The starting design is a nanobody set against a DUF4406 domain-containing protein from Actinomycetes. Its structures and outcomes, and those of every variant, are computed, with no experiment behind them. Residues are numbered sequentially along each chain, without an antibody numbering scheme.

Target: MATRHLDHPLLDLTERPVVYICSPYSGDIAGNIRLARSFSAVAVSRGTVPLAPHLVFPQFMDDEDPLDRELAMLMNKILLERCDEIWVYQPTVSAGMKQEIQWAHSRGMVVRFFDIDFTEVTR

Starting nanobody: QVQLQESGGGLVQPGGSLRLSCAASGSIEDVYFVGWYRQPPGKQREWVATILEDGHKNYADSVKGRFAISRDNAKNTVYLQMNDLKPEDTAVYYCNALSDGGSSWGQGTQVTVSS

The two are predicted to dock like this:
């Protein structure tokens, strides 16, 4: 078995925060999936571990089924509670996203907003 | 930017009731949510209740069934009705609003529950 030298800067994993990717899904589903993938990739490049449940759960749950949608929101809450930060796509904030932001805010999680270019919006 | 002012705090006996008000300087329909936090003596600030833009309401487990949050959009005011108050509810209560521009906090109102 070949042993690889582990000196790559992105392989220093001891302090990477886990960040919840908060972005739209419903509506333009294909476009919103591409958005979530791009936002997650940006998060990786900035030294985090992104978690985007809306890239995962729709692969085996039906967002158009009211029971699946309610269950998916509960599952999102469970996962969000294990994250260090929430990263929000600011140009589009749905009702479901507002609920996720409220859950994060109520727990004292770091809440960060990002514009259309994935640049953090500060005020 | 929404500016917030709390009122309605005071001294009350256990089992009593108070209604807190959070008056906003602008429309609270433009924020993601408005909520209440409290800071008990010597403890960290903790979340109490929130009303979201669409009217959905969330409560901390410690206050469910005793506290009720509501909103009057015409008055730009959010209320926290606190019933069956207990000594552990003693705290400074803060109103908070969140939007894409960040958090706005009031200055707080003292609630003291003492026999």
């Amino acid at each position: 078995m070949a042993t690889r030298h582990l000196d790559h800067p992105l392989l220093d994993l001891t302090e990477r925060p886990v960040v919840y990717i908060c972005s739209p899904y419903s509506g333009d589903i294909a476009g919103n999936i591409r958005l979530a993938r791009s936002f997650s990739a940006v998060a990786v490049s900035r030294g985090t571990v992104p978690l985007a449940p809306h890239l995962v759960f729709p692969q085996f749950m039906d967002d158009e089924d009211p029971l699946d949608r309610e269950l998916a929101m509960l599952m999102n809450k469970i996962l969000l509670e294990r994250c260090d930060e929430i990263w929000v796509y600011q140009p589009t904030v749905s009702a479901g996203m507002k609920q996720e932001i409220q859950w994060a805010h109520s727990r004292g999680m770091v809440v960060r907003f990002f514009d259309i270019d994935f640049t953090e919006v500060t005020r | 930017q929404v500016q917030l002012q709390e009122s309605g705090g005071g001294l009350v006996q256990p089992g009593g009731s108070l209604r807190l008000s959070c008056a906003a300087s602008g429309s609270i329909e433009d924020v993601y949510f408005v909520g209440w936090y409290r800071q008990p003596p010597g403890k960290q600030r903790e979340w109490v209740a929130t009303i979201l833009e669409d009217g959905h309401k969330n409560y901390a487990d410690s206050v469910k069934g005793r506290f009720a949050i509501s909103r009057d959009n015409a008055k730009n005011t959010v209320y926290l009705q606190m019933n069956d108050l207990k000594p552990e509810d003693t705290a400074v209560y803060y109103c908070n609003a969140l939007s894409d521009g960040g958090s706005s906090w009031g200055q707080g109102t003292q609630v003291t529950v003492s026999s």

The binder lies along a target helix that presents K98, Q99, I101, Q102, H105 and S106. From CDR1, Y32 rests against the target's V93, K98, I101 and F113, and F33 covers I101, Q102 and H105. CDR2 meets the target's Q99 and Q102 through T50, L52, H56 and N58, while its E53 forms a salt bridge with K98. The binder's Y37 and N96 hydrogen-bond to H105, W47 leans on S106, and D100 in CDR3 reaches Q90 in a target loop.

What happens with Y to F at position 32 of the binder? The variant scores far below the starting design. Y32 lay against the target's V93, K98, I101 and F113, but with F the complex cannot be placed reliably. Only a hydroxyl is removed, and no hydrogen bond was assigned to it, so the contacts do not explain the loss.

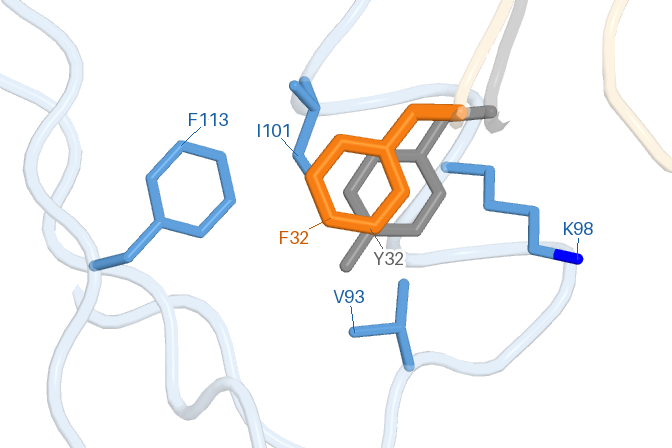
Y to F at position 32, with the old side chain in gray, the new one in orange, and the target's V93, K98, I101 and F113 in blue. Dashes in these pictures mark polar contacts in a single prediction; the text follows the consensus of the predictions, so the two can differ.

How does Y to I at position 32 fare? It also scores far below the start, with no dependable pose. A short, branched side chain probably cannot span the patch that the ring covered, although the result with F shows that a ring alone is not enough.

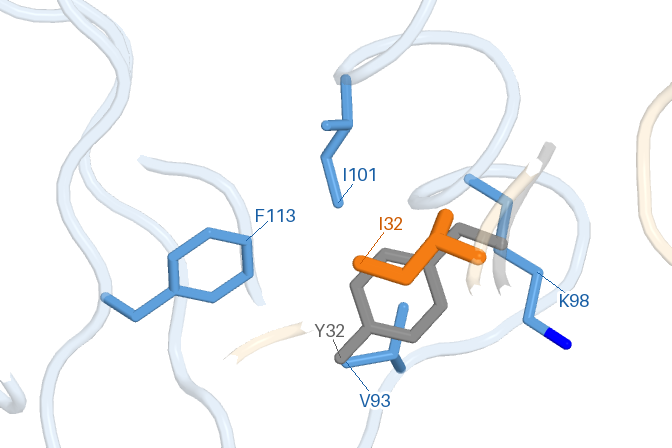
Y to I at position 32, beside the target's V93, K98, I101 and F113.

What comes of D to R at position 100? This scores above the start and becomes the best design so far. Both side chains rest against the target's Q90 from CDR3. The longer reach or positive charge of R may suit this loop, but the unchanged contact leaves the cause open.

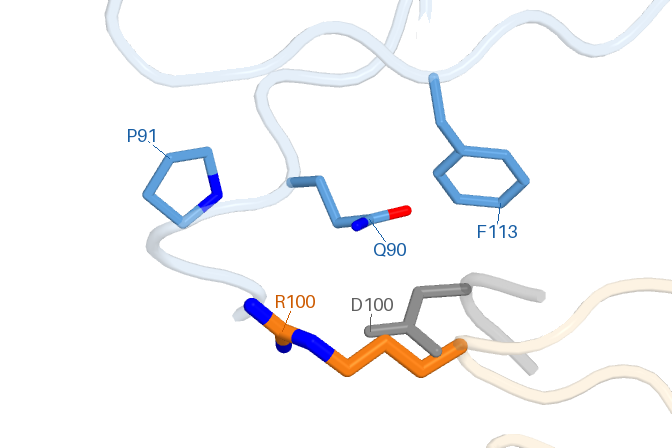
D to R at position 100, near the target's Q90, P91 and F113.

With R100 carried forward, what about L to S at position 52 together with N to S at position 96? The pair scores far below the best design so far. The binder's L52 sat against the target's K98, Q99 and Q102, and its N96 hydrogen-bonded to H105. With both shortened, no trustworthy pose emerges, and this step cannot divide the blame.

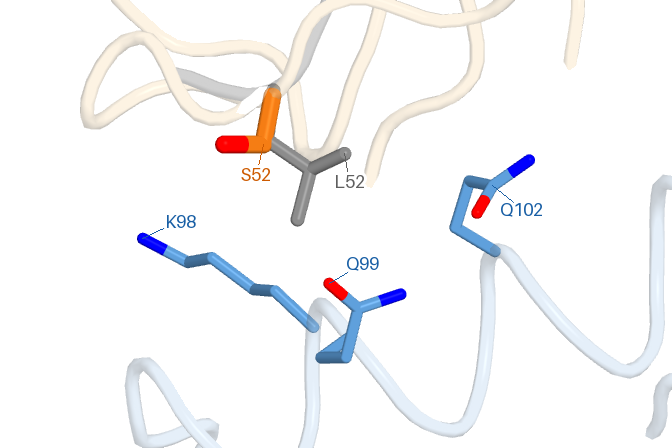
L to S at position 52 near the target's K98, Q99 and Q102, with the variant laid onto the earlier pose.

What does L to M at position 52 do by itself? It scores far below the best design so far, and the binder's placement becomes uncertain. M is greasy like L, but unbranched and more flexible. The old contacts with the target's K98, Q99 and Q102 do not reveal why so mild a substitution costs so much in this sequence.

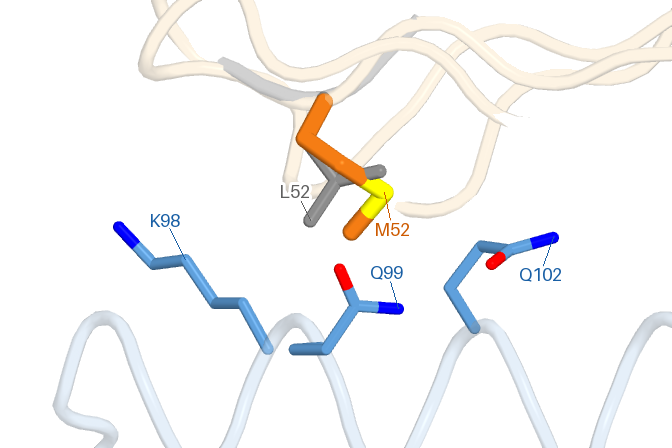
L to M at position 52, overlaid on the earlier pose beside the target's K98, Q99 and Q102.

Where does L to A at position 98 of the binder land? It scores far below the best design so far. This CDR3 leucine only grazed the target's I101 and F113, yet with A there is no reliable pose. Plausibly, nonpolar bulk is needed over that hydrophobic patch even when the contact is light.

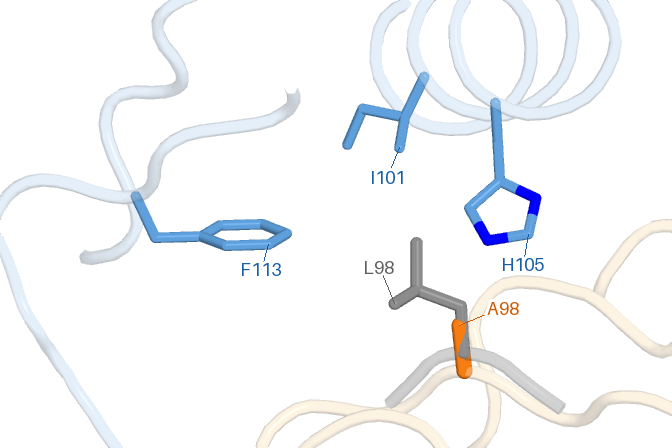
L to A at position 98, overlaid on the earlier pose near the target's I101, H105 and F113.

What follows from N to T at position 58? The result scores far below the best design so far, with the docking unresolved. In CDR2, N58 hydrogen-bonded to the target's Q99 and Q102. An amide can donate and accept through separate atoms, a geometry that the hydroxyl of T probably cannot reproduce.

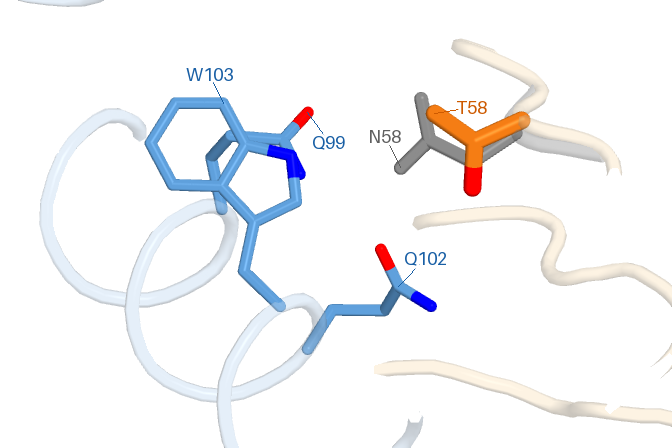
N to T at position 58, overlaid on the earlier pose near the target's Q99, Q102 and W103.

How about L to H at position 52? This variant scores far below the best design so far and settles into no clear pose. L lay along the target's K98, Q99 and Q102, whose side chains have nonpolar stems. A rigid, polar ring may fit those stems poorly.

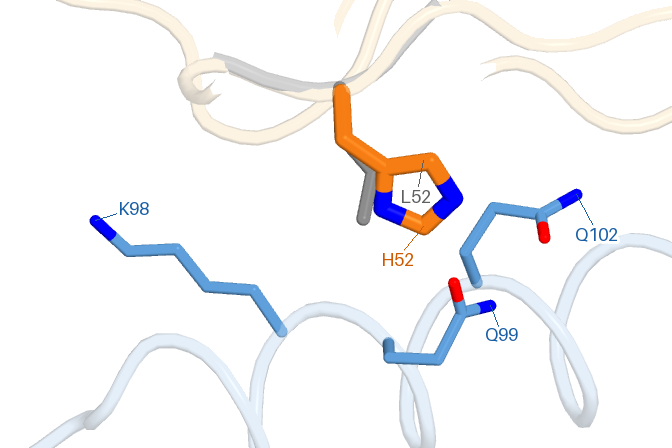
L to H at position 52, overlaid on the earlier pose beside the target's K98, Q99 and Q102.

What is the effect of N to Y at position 58 combined with R to Y at position 100? Together they score far below the best design so far. Bulky rings replace both the amide bonded to the target's Q99 and Q102 and the arginine against Q90, and no credible complex results. Either substitution could be responsible.

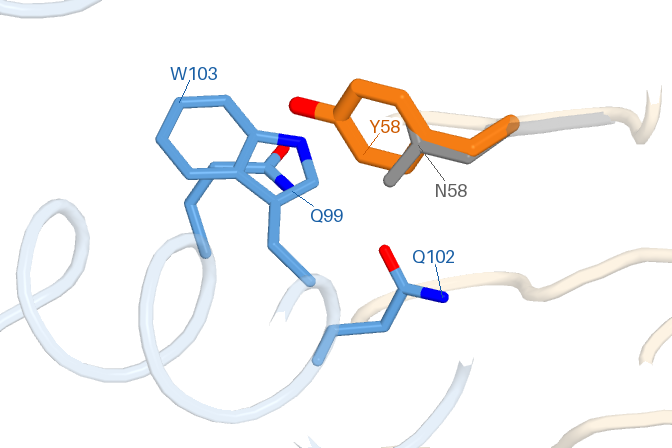
N to Y at position 58, overlaid on the earlier pose near the target's Q99, Q102 and W103.

What happens with N to S at position 96 alone? It scores far below the best design so far, again without a dependable pose. N96 hydrogen-bonded to the target's H105, which the shorter S may be unable to reach. This substitution is therefore enough to cause a loss like that of the earlier pair containing it.

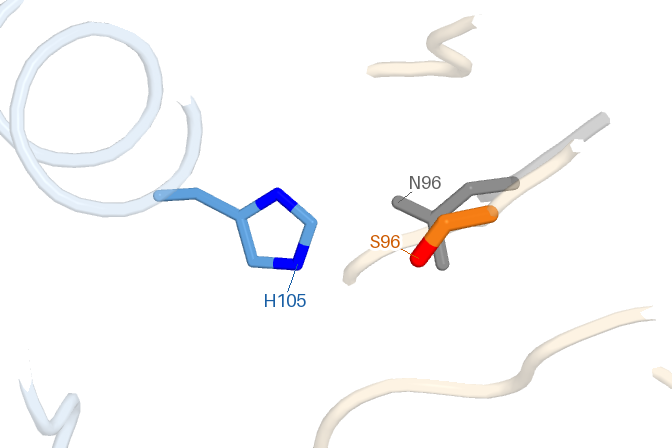
N to S at position 96, beside the target's H105.

How does L to M at position 98 of the binder compare? It scores above the best design so far and is kept. Where L brushed the target's I101 and F113, M settles against both and also reaches H105. The longer chain seems to fill this patch better, consistent with the loss on shrinking to A. Elsewhere, the backbone of the binder's G101 gains a hydrogen bond to the target's Q90, while the binder's H56 loses its bond to Q99.

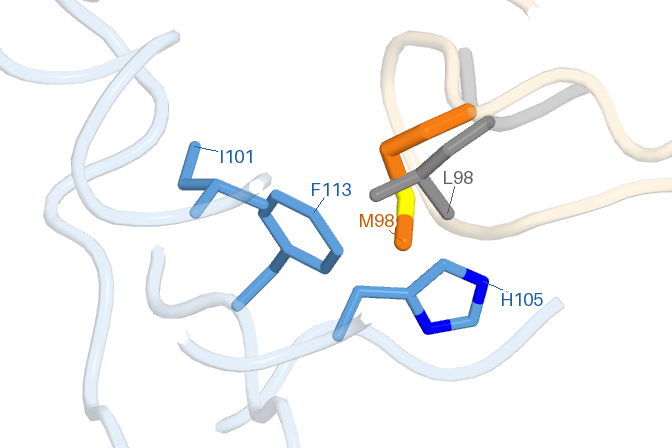
L to M at position 98, with the target's I101, H105 and F113.

With M98 and R100 in place, what does F to I at position 33 bring? The variant scores far below the best design so far, and its position on the target is unclear. F33 covered the target's I101, Q102 and H105 in the middle of the site. I keeps the hydrophobicity but lacks the broad, flat face that this stretch of helix appears to need.

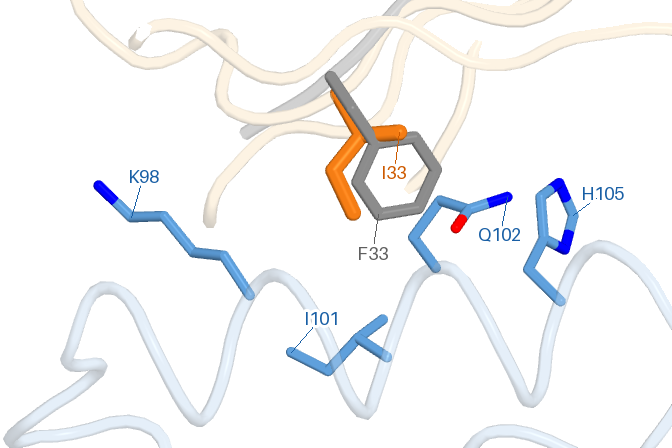
F to I at position 33, overlaid on the earlier pose near the target's K98, I101, Q102 and H105.

What does Y to I at position 32 do in this newer sequence? It scores below the best design so far, though less severely than before. I32 still touches the target's K98 and I101 but gives up V93 and F113, and the backbone bond from the binder's G101 to Q90 disappears. This supports the idea that I covers too little of the patch.

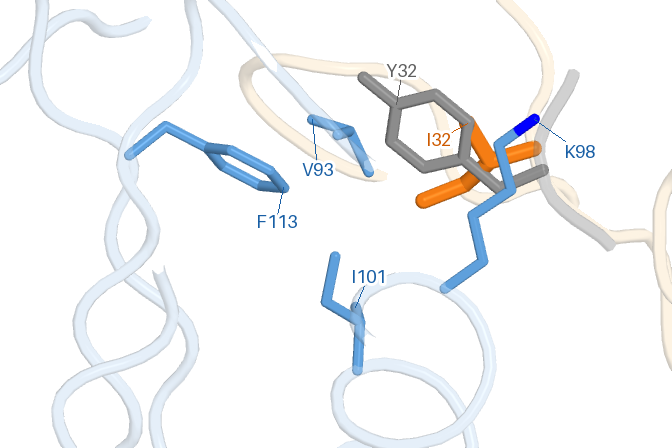
Y to I at position 32, shown with the target's V93, K98, I101 and F113.

What about R to Y at position 100 on its own? This scores below the best design so far. In that design, R100 rests on the target's Q90 and hydrogen-bonds to its backbone. Y also touches and bonds to Q90, but no longer through the target's backbone. A long, flexible donor may suit this loop better than either a stiff ring or the original short acid.

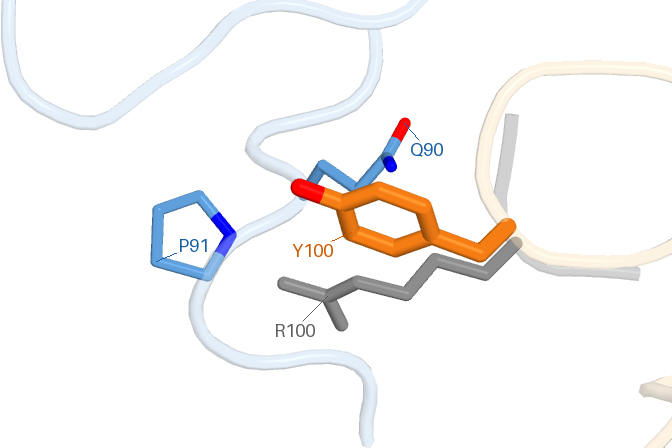
R to Y at position 100, near the target's Q90 and P91.

What results from L to M at position 52 together with E to D at position 53? The pair scores above the best design so far, and both substitutions are carried forward. L52 now lay against the target's Q99 and Q102, whereas M52 lies against K98 and Q102. D53 keeps the salt bridge to K98 and also nestles against it, so the pair seems to enclose that lysine more closely. Neither earns the credit alone. M52 did badly earlier, and its acceptance here could depend on D53, on the binder's M98, or on both.

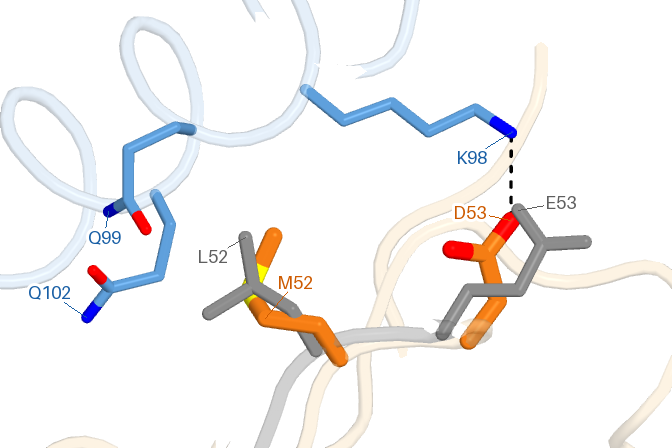
L to M at position 52 and E to D at position 53, with the target's K98, Q99 and Q102.

From there, how does M to S at position 52 fare? It scores far below the best design so far. M lay against the target's K98 and Q102, while S holds no lasting contact with the target. The position appears to need a sizeable nonpolar side chain, with the choice of L or M depending on the surrounding sequence.

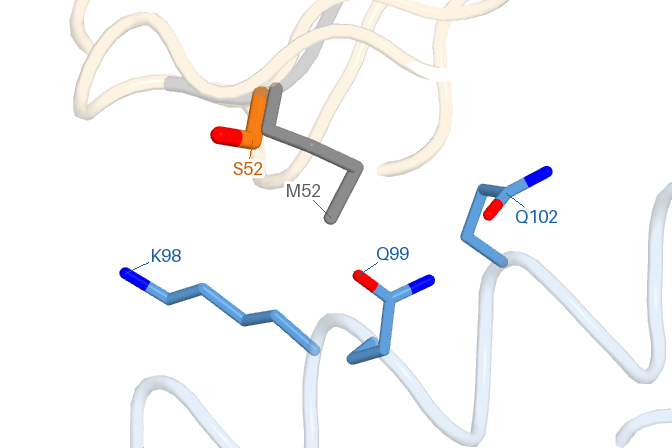
M to S at position 52, beside the target's K98, Q99 and Q102.

What comes of S to D at position 99 of the binder? It scores about level with the best design so far and is not kept. A hydrogen bond from this CDR3 residue to the target's R123 becomes a salt bridge. The backbone of the binder's G101 trades its bond with Q90 for one with R123, and the backbone of R100 bonds to Q90. R123 ends the target sequence and may be too mobile or exposed for the charge pair to add much.

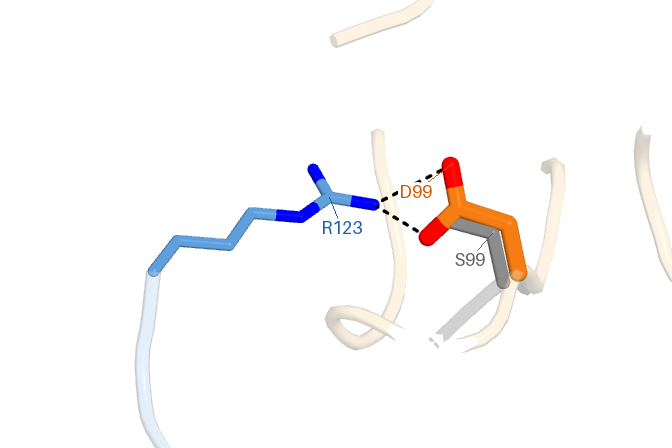
S to D at position 99, with the target's R123.

And what of S to G at position 99 of the binder? This too scores about the same, so S stays. The hydrogen bond to the target's R123 is lost, and G only skims F113. Since neither removing the bond nor making it a salt bridge matters much, it probably contributes little.

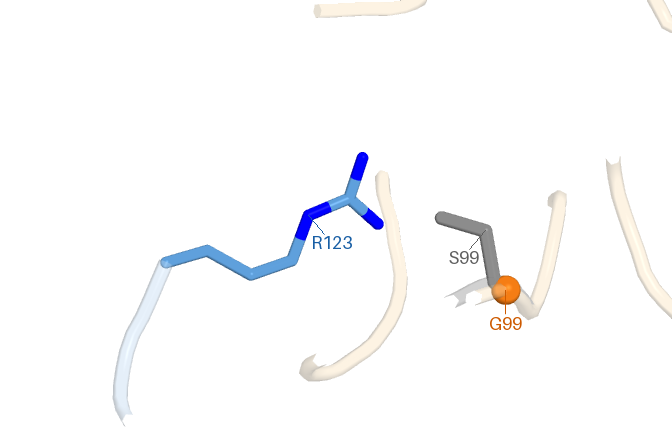
S to G at position 99, near the target's R123.

The best design overall carries M52, D53, M98 and R100. It scores far above the start, and its interface is predicted with confidence.

Final nanobody: QVQLQESGGGLVQPGGSLRLSCAASGSIEDVYFVGWYRQPPGKQREWVATIMDDGHKNYADSVKGRFAISRDNAKNTVYLQMNDLKPEDTAVYYCNAMSRGGSSWGQGTQVTVSS

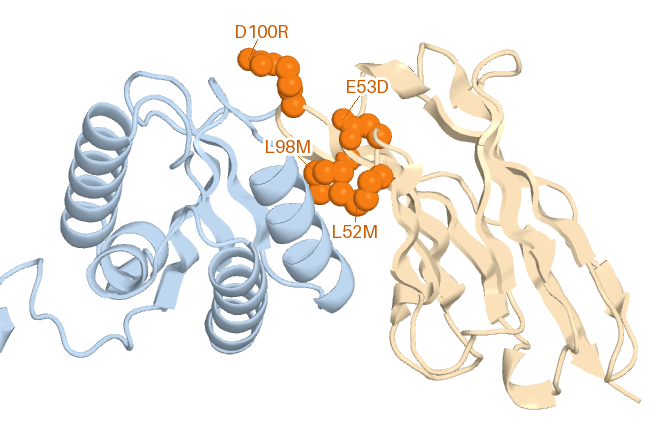
The whole final complex, with the target in pale blue, the binder in pale orange and the side chains that differ from the start as orange spheres.

For this target, the predictions favor a binder that covers the hydrophobic surface around I101 and F113, using Y at binder position 32, F at 33 and a long nonpolar M at 98. They favor keeping the amides of N58 and N96 against the target's Q102 and H105, alongside the untested T50, Y37 and W47. Around the target's K98, the preferred combination is a nonpolar M at binder position 52 with an acidic D at 53, and R does best of the residues tried at 100, against the target's Q90. Binder position 99 accepts S, D or G.

The predictions disfavor replacing either CDR1 ring with I, dropping the hydroxyl of Y32, putting S or H at binder position 52, shrinking 98 to A, and exchanging the amides for short hydroxyl side chains. Even a conservative substitution can depend on the rest of the binder, so it is best judged in the sequence that will carry it.